The starting design is a nanobody modelled against a tail completion protein, with all three CDR loops gathered around a largely helical patch.

Target sequence: MSDPTPIYSIRTITEQSLLAWFTTNAEWLPGVAIHAGQTDETRTVPMIILHAESARAARDLGAKPLGNFELTVKIYIYSSADDSTLEEHRQRVEVVQAIMEDDAGVKAAWTEGELYSIWIESDDEGVADRRYGNVLSYTLVAVYPPA

Starting nanobody: QVQLQESGGGLVMTGGSLRLSCAVSGRTRSVYVMAWFRQAPGKEREFVSGMMLVVDTTYSADSVKDRFTISRDKTKNTVYLQMNSLKPEDTAVYYCAASTKPRTIKQMLLPSGYYWGQGTQVTVSS

Here is the predicted structure of the unmutated complex.
Amino acid sequence: MSDPTPIYSIRTITEQSLLAWFTTNAEWLPGVAIHAGQTDETRTVPMIILHAESARAARDLGAKPLGNFELTVKIYIYSSADDSTLEEHRQRVEVVQAIMEDDAGVKAAWTEGELYSIWIESDDEGVADRRYGNVLSYTLVAVYPPA
Amino acid sequence: QVQLQESGGGLVMTGGSLRLSCAVSGRTRSVYVMAWFRQAPGKEREFVSGMMLVVDTTYSADSVKDRFTISRDKTKNTVYLQMNSLKPEDTAVYYCAASTKPRTIKQMLLPSGYYWGQGTQVTVSS
């Protein structure tokens, strides 16, 4: 009999695994909409967007099985400046970072393949169009099963 | 690294009240969850009440939720357990617990992964 539903996108699997992990932690983010993949920025805030921006075949930085990938993941965190103070927005960003950096928890949430490592590259903050926004950039190294 | 020190235990009559305190020191800005557990003689340590600090959400075990209230004083880095309408079955050593990671509700109820205080004895006499 054939295998389960095939994997169509390594980036989609990554986004869905992160969505599942954030969903189990949703009580830390009351009132915050959580989206996987690219979304229309006109959506209701506060919101978080989990976006696997790119996936590249990982160079061998040690012994790794076939199918290793290095992914750039962007986490966009938006709050209304009309409804949140900058401090409240930054608390939200801090919680998101703590959820991402629970190494054992995030690895356990991976439903297909295996997450080996995760680290933050940057946190960029801005204000535009009456919103506070932060983009957390992460590098993930993961193994996905062959198609 | 986080250090916890409980105080406020003692002997109290059935129906009485007691307030436990847990002083938190060390890397206190890294603490996301505070909880109280208790352990009666011959029993396993069980969850009593917990608080998600950033969002100030609280949870209590069904057996105590109408009688015990967890709270905190942000200025003193202190967490409290107000225990009212005490019963003999509340007799136990009460432990303060802290997590430096966010925990789901399910994880909050489990004793693994916490930093622990030394415990304080609460004895409820008839």

Residues are numbered sequentially along each chain, not by an antibody scheme, and all edits are to the nanobody. Every structure and binding effect described here is computed, not measured.

The target's Trp28 lies at the centre, touched by the nanobody's Tyr32 and Val33 in CDR1, Met52 and Val55 in CDR2, and Pro102 in CDR3. Nanobody Arg103 also makes a backbone hydrogen bond to it. Farther out, nanobody Val54 rests on target Val95, and nanobody Lys101 forms a salt bridge with target Asp102. This design is the first lead.

## Variant 1

With Y32W/M52W/R103L/T104K, the modelled interface deteriorates. No reliable pose emerges, so new contacts cannot be read. Tyr32 and Met52 both lie against the target's Trp28, and two added indole rings may crowd it, though the four edits cannot be separated.

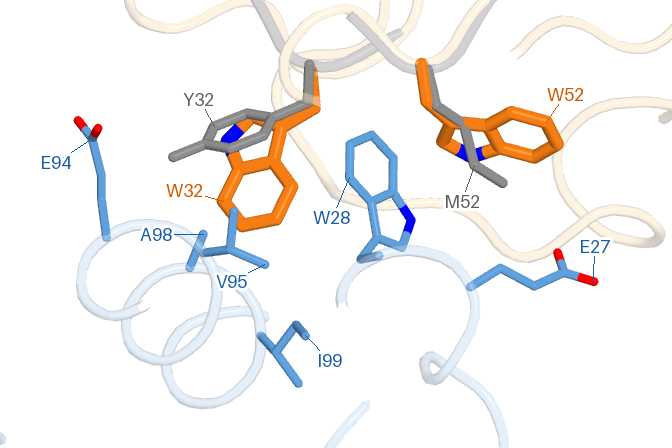
Y32W and M52W, laid onto the earlier pose near target Glu27, Trp28 and Ala98, with old side chains gray, new ones orange and target residues blue. Here and below, any dashes link polar atoms that lie close in one sampled model; the text goes by what most predictions agree on, which may be fewer bonds.

## Variant 2

Y32K/T104Q is predicted to destabilize the complex, and the nanobody's placement becomes uncertain. Lysine replaces a ring that covers the target's Trp28 and Ala98, plausibly a poor trade on a nonpolar surface. Changing Thr104, beside target Thr24, may also contribute.

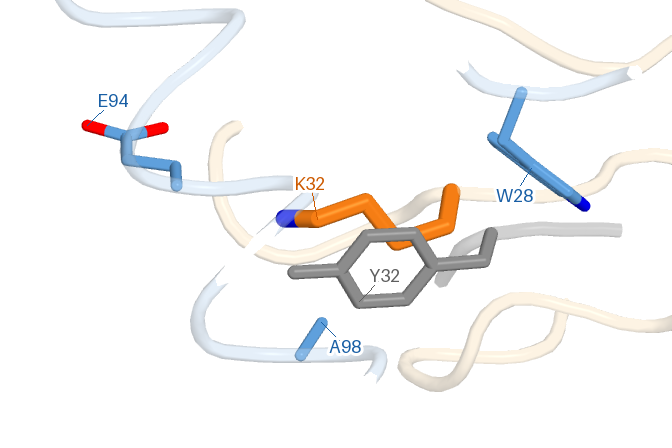
Y32K beside target Trp28, Glu94 and Ala98.

## Variant 3

V33F/V54T makes the modelled interface deteriorate, leaving no dependable pose. Phenylalanine may be too large for the space Val33 fills against target Trp28, while threonine brings a hydroxyl to a hydrocarbon contact with target Val95.

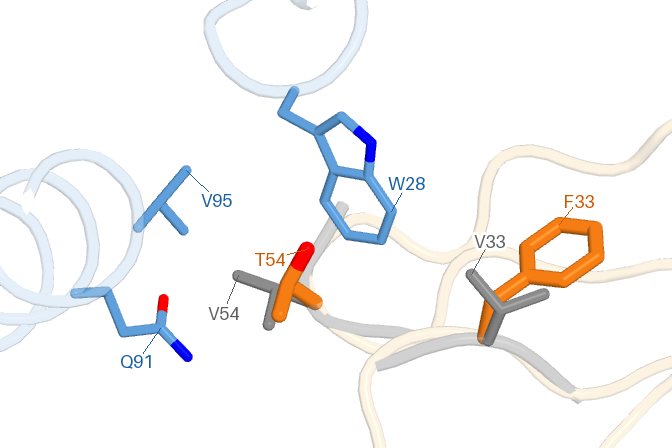
V33F and V54T, laid onto the earlier pose near target Trp28, Gln91 and Val95.

## Variant 4

The pair M52S/K101R is predicted to destabilize the complex, and the model cannot settle on a pose. Serine is probably too short to reach the target's Glu27 and Trp28 as Met52 does. Arginine keeps the charge that pairs with target Asp102, making it the milder edit chemically.

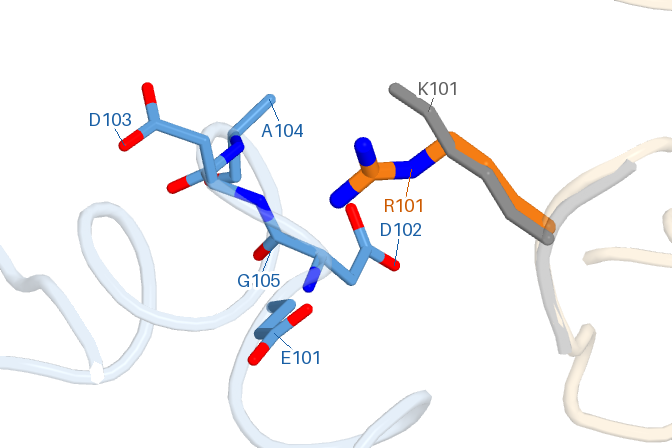
K101R, laid onto the earlier pose near target Glu101, Asp102 and Asp103.

## Variant 5

Under V55F/Y59G, the modelled interface deteriorates and the binding geometry is unresolved. Val55 nestles against the target's Trp28 and Pro30, where a phenyl ring may not fit. Tyr59 has no lasting target contact, but glycine there could loosen CDR2.

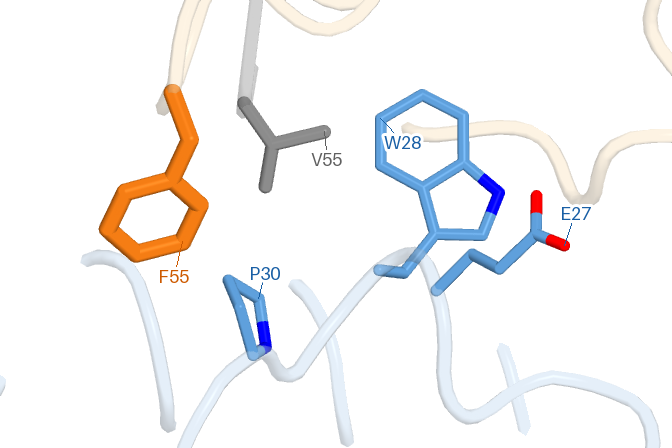
V55F beside target Glu27, Trp28 and Pro30.

## Variant 6

M52K leaves the modelled interface about as good as before. Lysine preserves methionine's contact with target Trp28 and forms a salt bridge with target Glu27, while nanobody Pro102 picks up target Ile99. The cost of desolvating the charges may offset these gains. The lead keeps Met52.

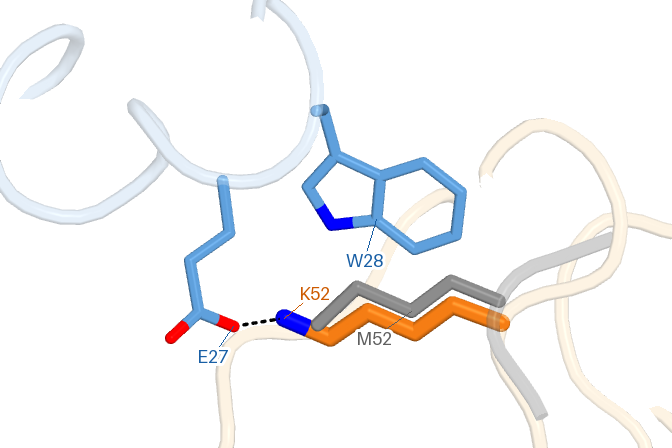
M52K beside target Glu27 and Trp28.

## Variant 7

V54L/Y59F/P102D/I105Q is predicted to destabilize the complex, with no trustworthy pose. The clearest suspect is aspartate, which puts a charge where Pro102 meets the target's Trp28 and Ala98, but the other three edits may share the blame.

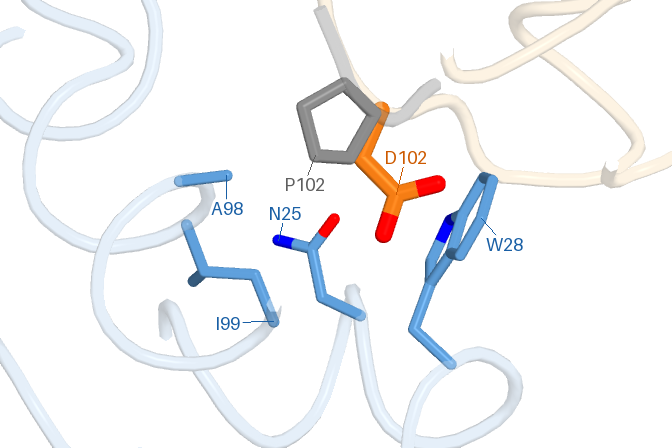
P102D, laid onto the earlier pose near target Trp28, Ala98 and Ile99.

## Variant 8

With Y32D alone, the modelled interface deteriorates. This single edit is enough to leave the pose undefined. Aspartate removes the aromatic cover from the target's Trp28 and Ala98 and brings negative charge near its Glu94, both likely penalties.

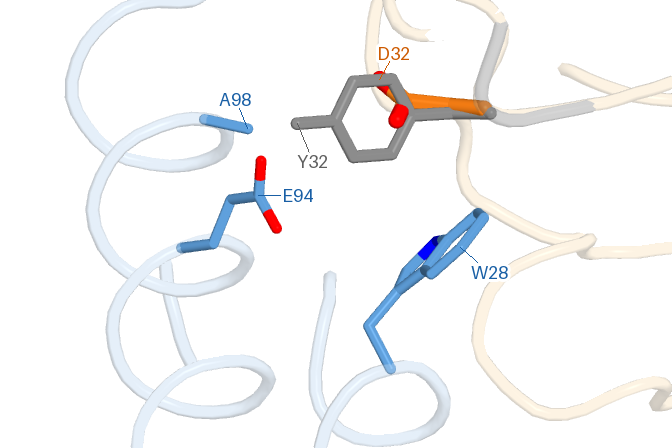
Y32D beside target Trp28, Glu94 and Ala98.

## Variant 9

Y32I/V33F/V54I/Y59E is predicted to destabilize the complex, again without a credible pose. Isoleucine keeps position 32 nonpolar but lacks a flat ring to set against target Trp28. The bulky V33F recurs too, so the cause remains open.

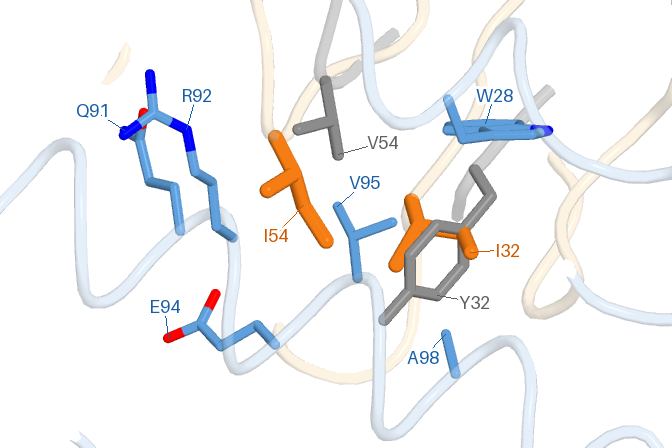
Y32I and V54I beside target Trp28, Glu94, Val95 and Ala98.

## Variant 10

On the edit T104N, the modelled interface improves. This CDR3 position shifts its contact from the target's Thr24 to Asn25, and nearby Pro102 reaches target Ile99. The loop may sit more snugly, although the same Ile99 contact brought no net benefit with M52K. This variant becomes the current lead.

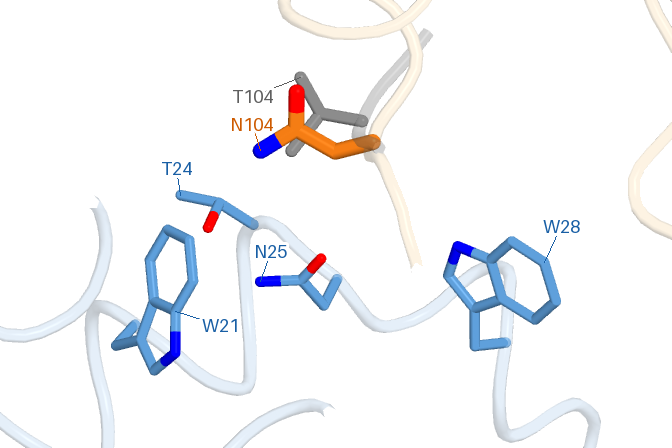
T104N beside target Thr24, Asn25 and Trp28.

## Variant 11

Y32F/P102L is predicted to stabilize the complex. Phe32 retains the target's Trp28 and Ala98 and adds its Glu94 and Val95, while Leu102 takes over proline's contacts with target Trp28, Ala98 and Ile99. Shedding a hydroxyl and enlarging an aliphatic side chain both seem suited to this hydrophobic patch, though neither is tested alone.

Nanobody Ser30 gains a hydrogen bond to target Glu94, while Asn104 and Ile105 slip away from target Asn25 and Glu27. Both edits carry forward.

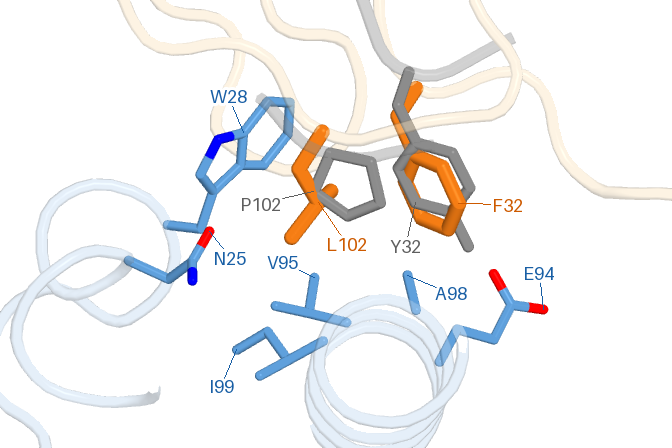
Y32F and P102L beside target Trp28, Glu94, Val95, Ala98 and Ile99.

## Variant 12

With F32Y/V54R/V55A/L102R, the modelled interface deteriorates sharply and no convincing pose remains. Arginines replace Val54, which in the current lead touches target Trp28, Gln91 and Val95, and Leu102, which sits on the hydrophobic patch. Burying these charges is probably costly, and alanine trims the contact surface at position 55.

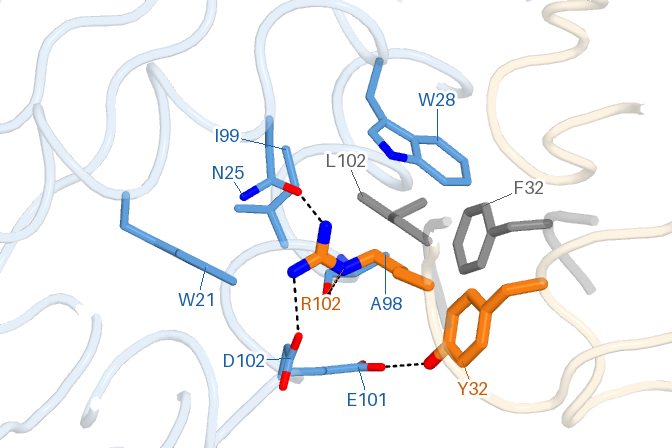
F32Y and L102R beside target Trp28, Ala98 and Ile99.

## Variant 13

R29P/V54F is predicted to stabilize the complex. Proline gives up Arg29's salt bridge to target Glu101. Phe54 leaves the target's Trp28 and Val95 and lies along its Gln91 and Glu94, whose methylene groups can support a ring. That broad contact, or a stiffer CDR1, may outweigh the lost ion pair. The current lead takes both edits.

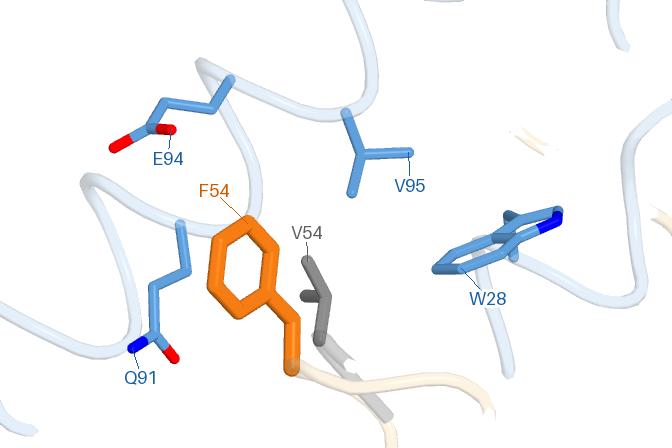
V54F beside target Trp28, Gln91, Glu94 and Val95.

## Variant 14

V33Y/L53I is predicted to destabilize the complex substantially. Tyr33 loses valine's contact with target Trp28, and Ile53 loses leucine's marginal one. Nanobody Phe54 gains target Val95, evidently without compensating. Together with the V33F variants, this suggests that position 33 has little room for a ring.

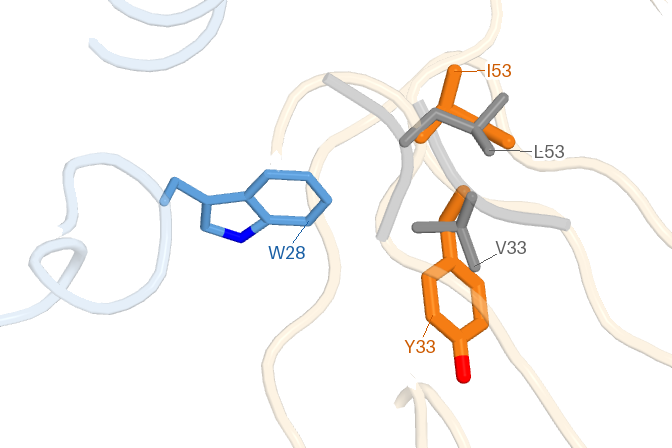
V33Y and L53I beside target Trp28.

## Variant 15

After S30Y/F32W/F54N/L102F, the modelled interface deteriorates markedly, and the pose is no longer well defined. The edits remove the serine that hydrogen-bonds to target Glu94 and the ring at position 54. They also enlarge both residues that meet target Trp28 and Ala98, possibly overfilling the centre.

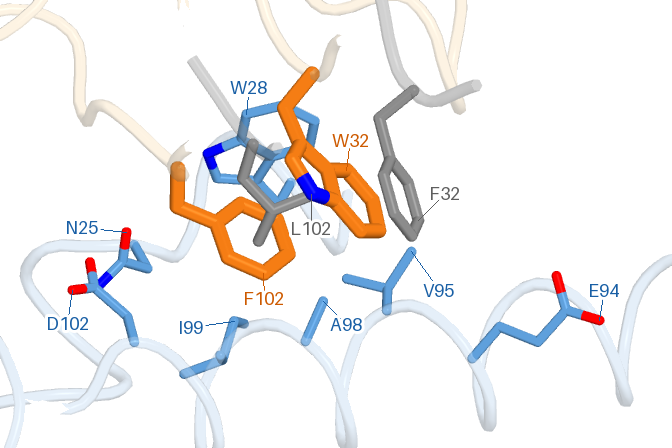
F32W and L102F beside target Trp28, Val95, Ala98 and Ile99.

## Variant 16

With P29R/V31P/I105T/L109G, the modelled interface improves. Ile105 only grazed the target's Glu27, whereas Thr105 rests against it and hydrogen-bonds to it, with the backbone also taking part. A small hydroxyl side chain suits this acidic rim and is the likeliest source of the gain, though it is not isolated.

Positions 29, 31 and 109 make no persistent target contact before or after, and nanobody Ser30 loses its bond to target Glu94. All four edits enter the current lead.

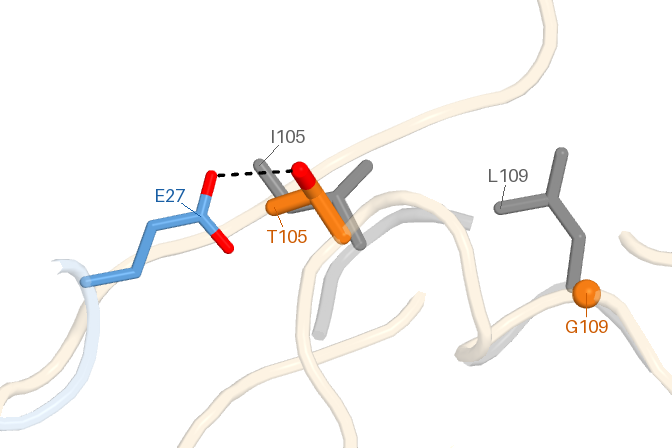
I105T and L109G, with target Glu27.

## Variant 17

M34V/K101R leaves the predicted stability of the complex essentially unchanged. Neither position holds on to the target before or after, as Lys101 no longer makes its original salt bridge. The current lead stands.

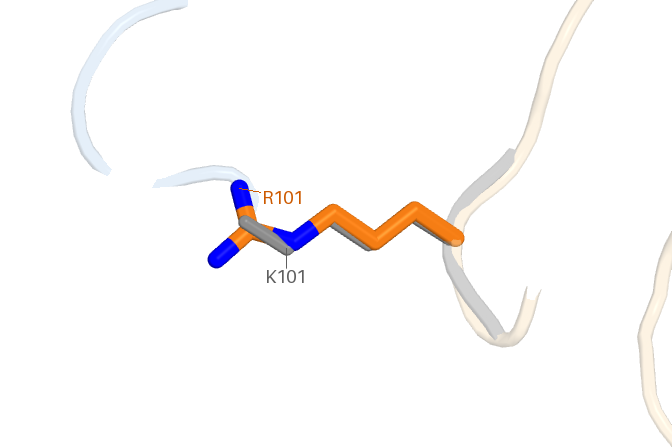
K101R, with no target residue close enough to be drawn.

## Variant 18

With K101R alone, the modelled interface is again much the same. Arginine, like lysine, finds no stable partner on the target, which fits the neutral result. The edit is not retained.

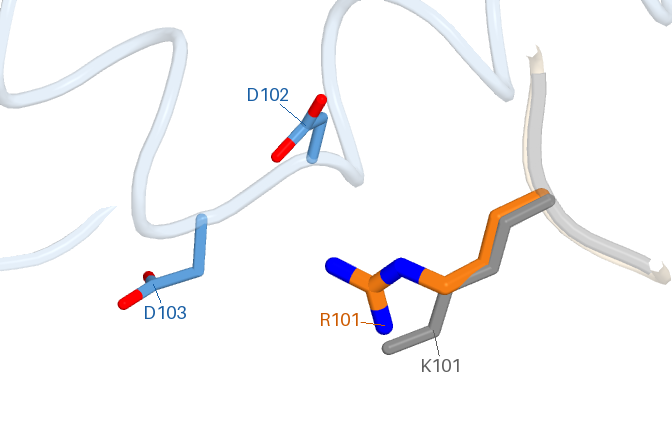
K101R near target Asp102 and Asp103.

## The resulting design

The best design is variant 16, which differs from the start by V31P/Y32F/V54F/P102L/T104N/I105T/L109G. Its interface is modelled with confidence and is greatly improved over the starting one.

Final nanobody: QVQLQESGGGLVMTGGSLRLSCAVSGRTRSPFVMAWFRQAPGKEREFVSGMMLFVDTTYSADSVKDRFTISRDKTKNTVYLQMNSLKPEDTAVYYCAASTKLRNTKQMGLPSGYYWGQGTQVTVSS

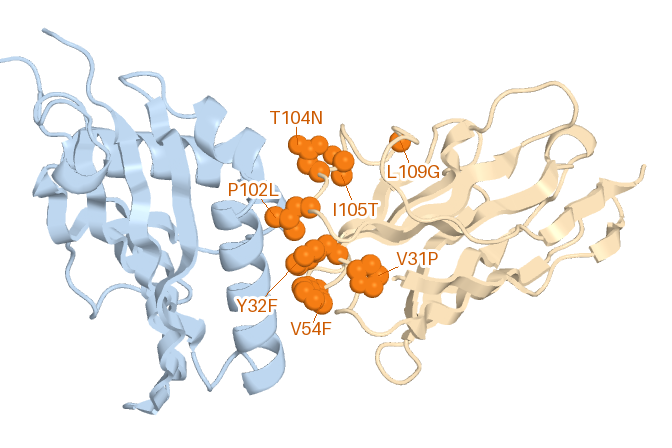
The final complex, with the target pale blue, the nanobody pale orange and side chains that differ from the start as orange spheres.

## What this target favors

The predictions favor a close-fitting nonpolar collar around the target's Trp28, extending over its Val95, Ala98 and Ile99. In the nanobody, this means phenylalanine at 32, leucine at 102 and compact valines at 33 and 55. Position 52 accepts a long, flexible chain, either methionine or lysine, and Arg103 supplies a backbone hydrogen bond.

At the rim, the favored design lays Phe54 along target Gln91 and Glu94 and offers Thr105 to target Glu27. Asparagine at 104 helps when introduced, although its contact does not last. Salt bridges from nanobody positions 29 and 101 appear dispensable.

The predictions argue against charge at 32 or 102, rings at 33 or 55, and tryptophan at 32. Apart from Y32D, these warnings come from combined edits, so they are patterns rather than isolated effects.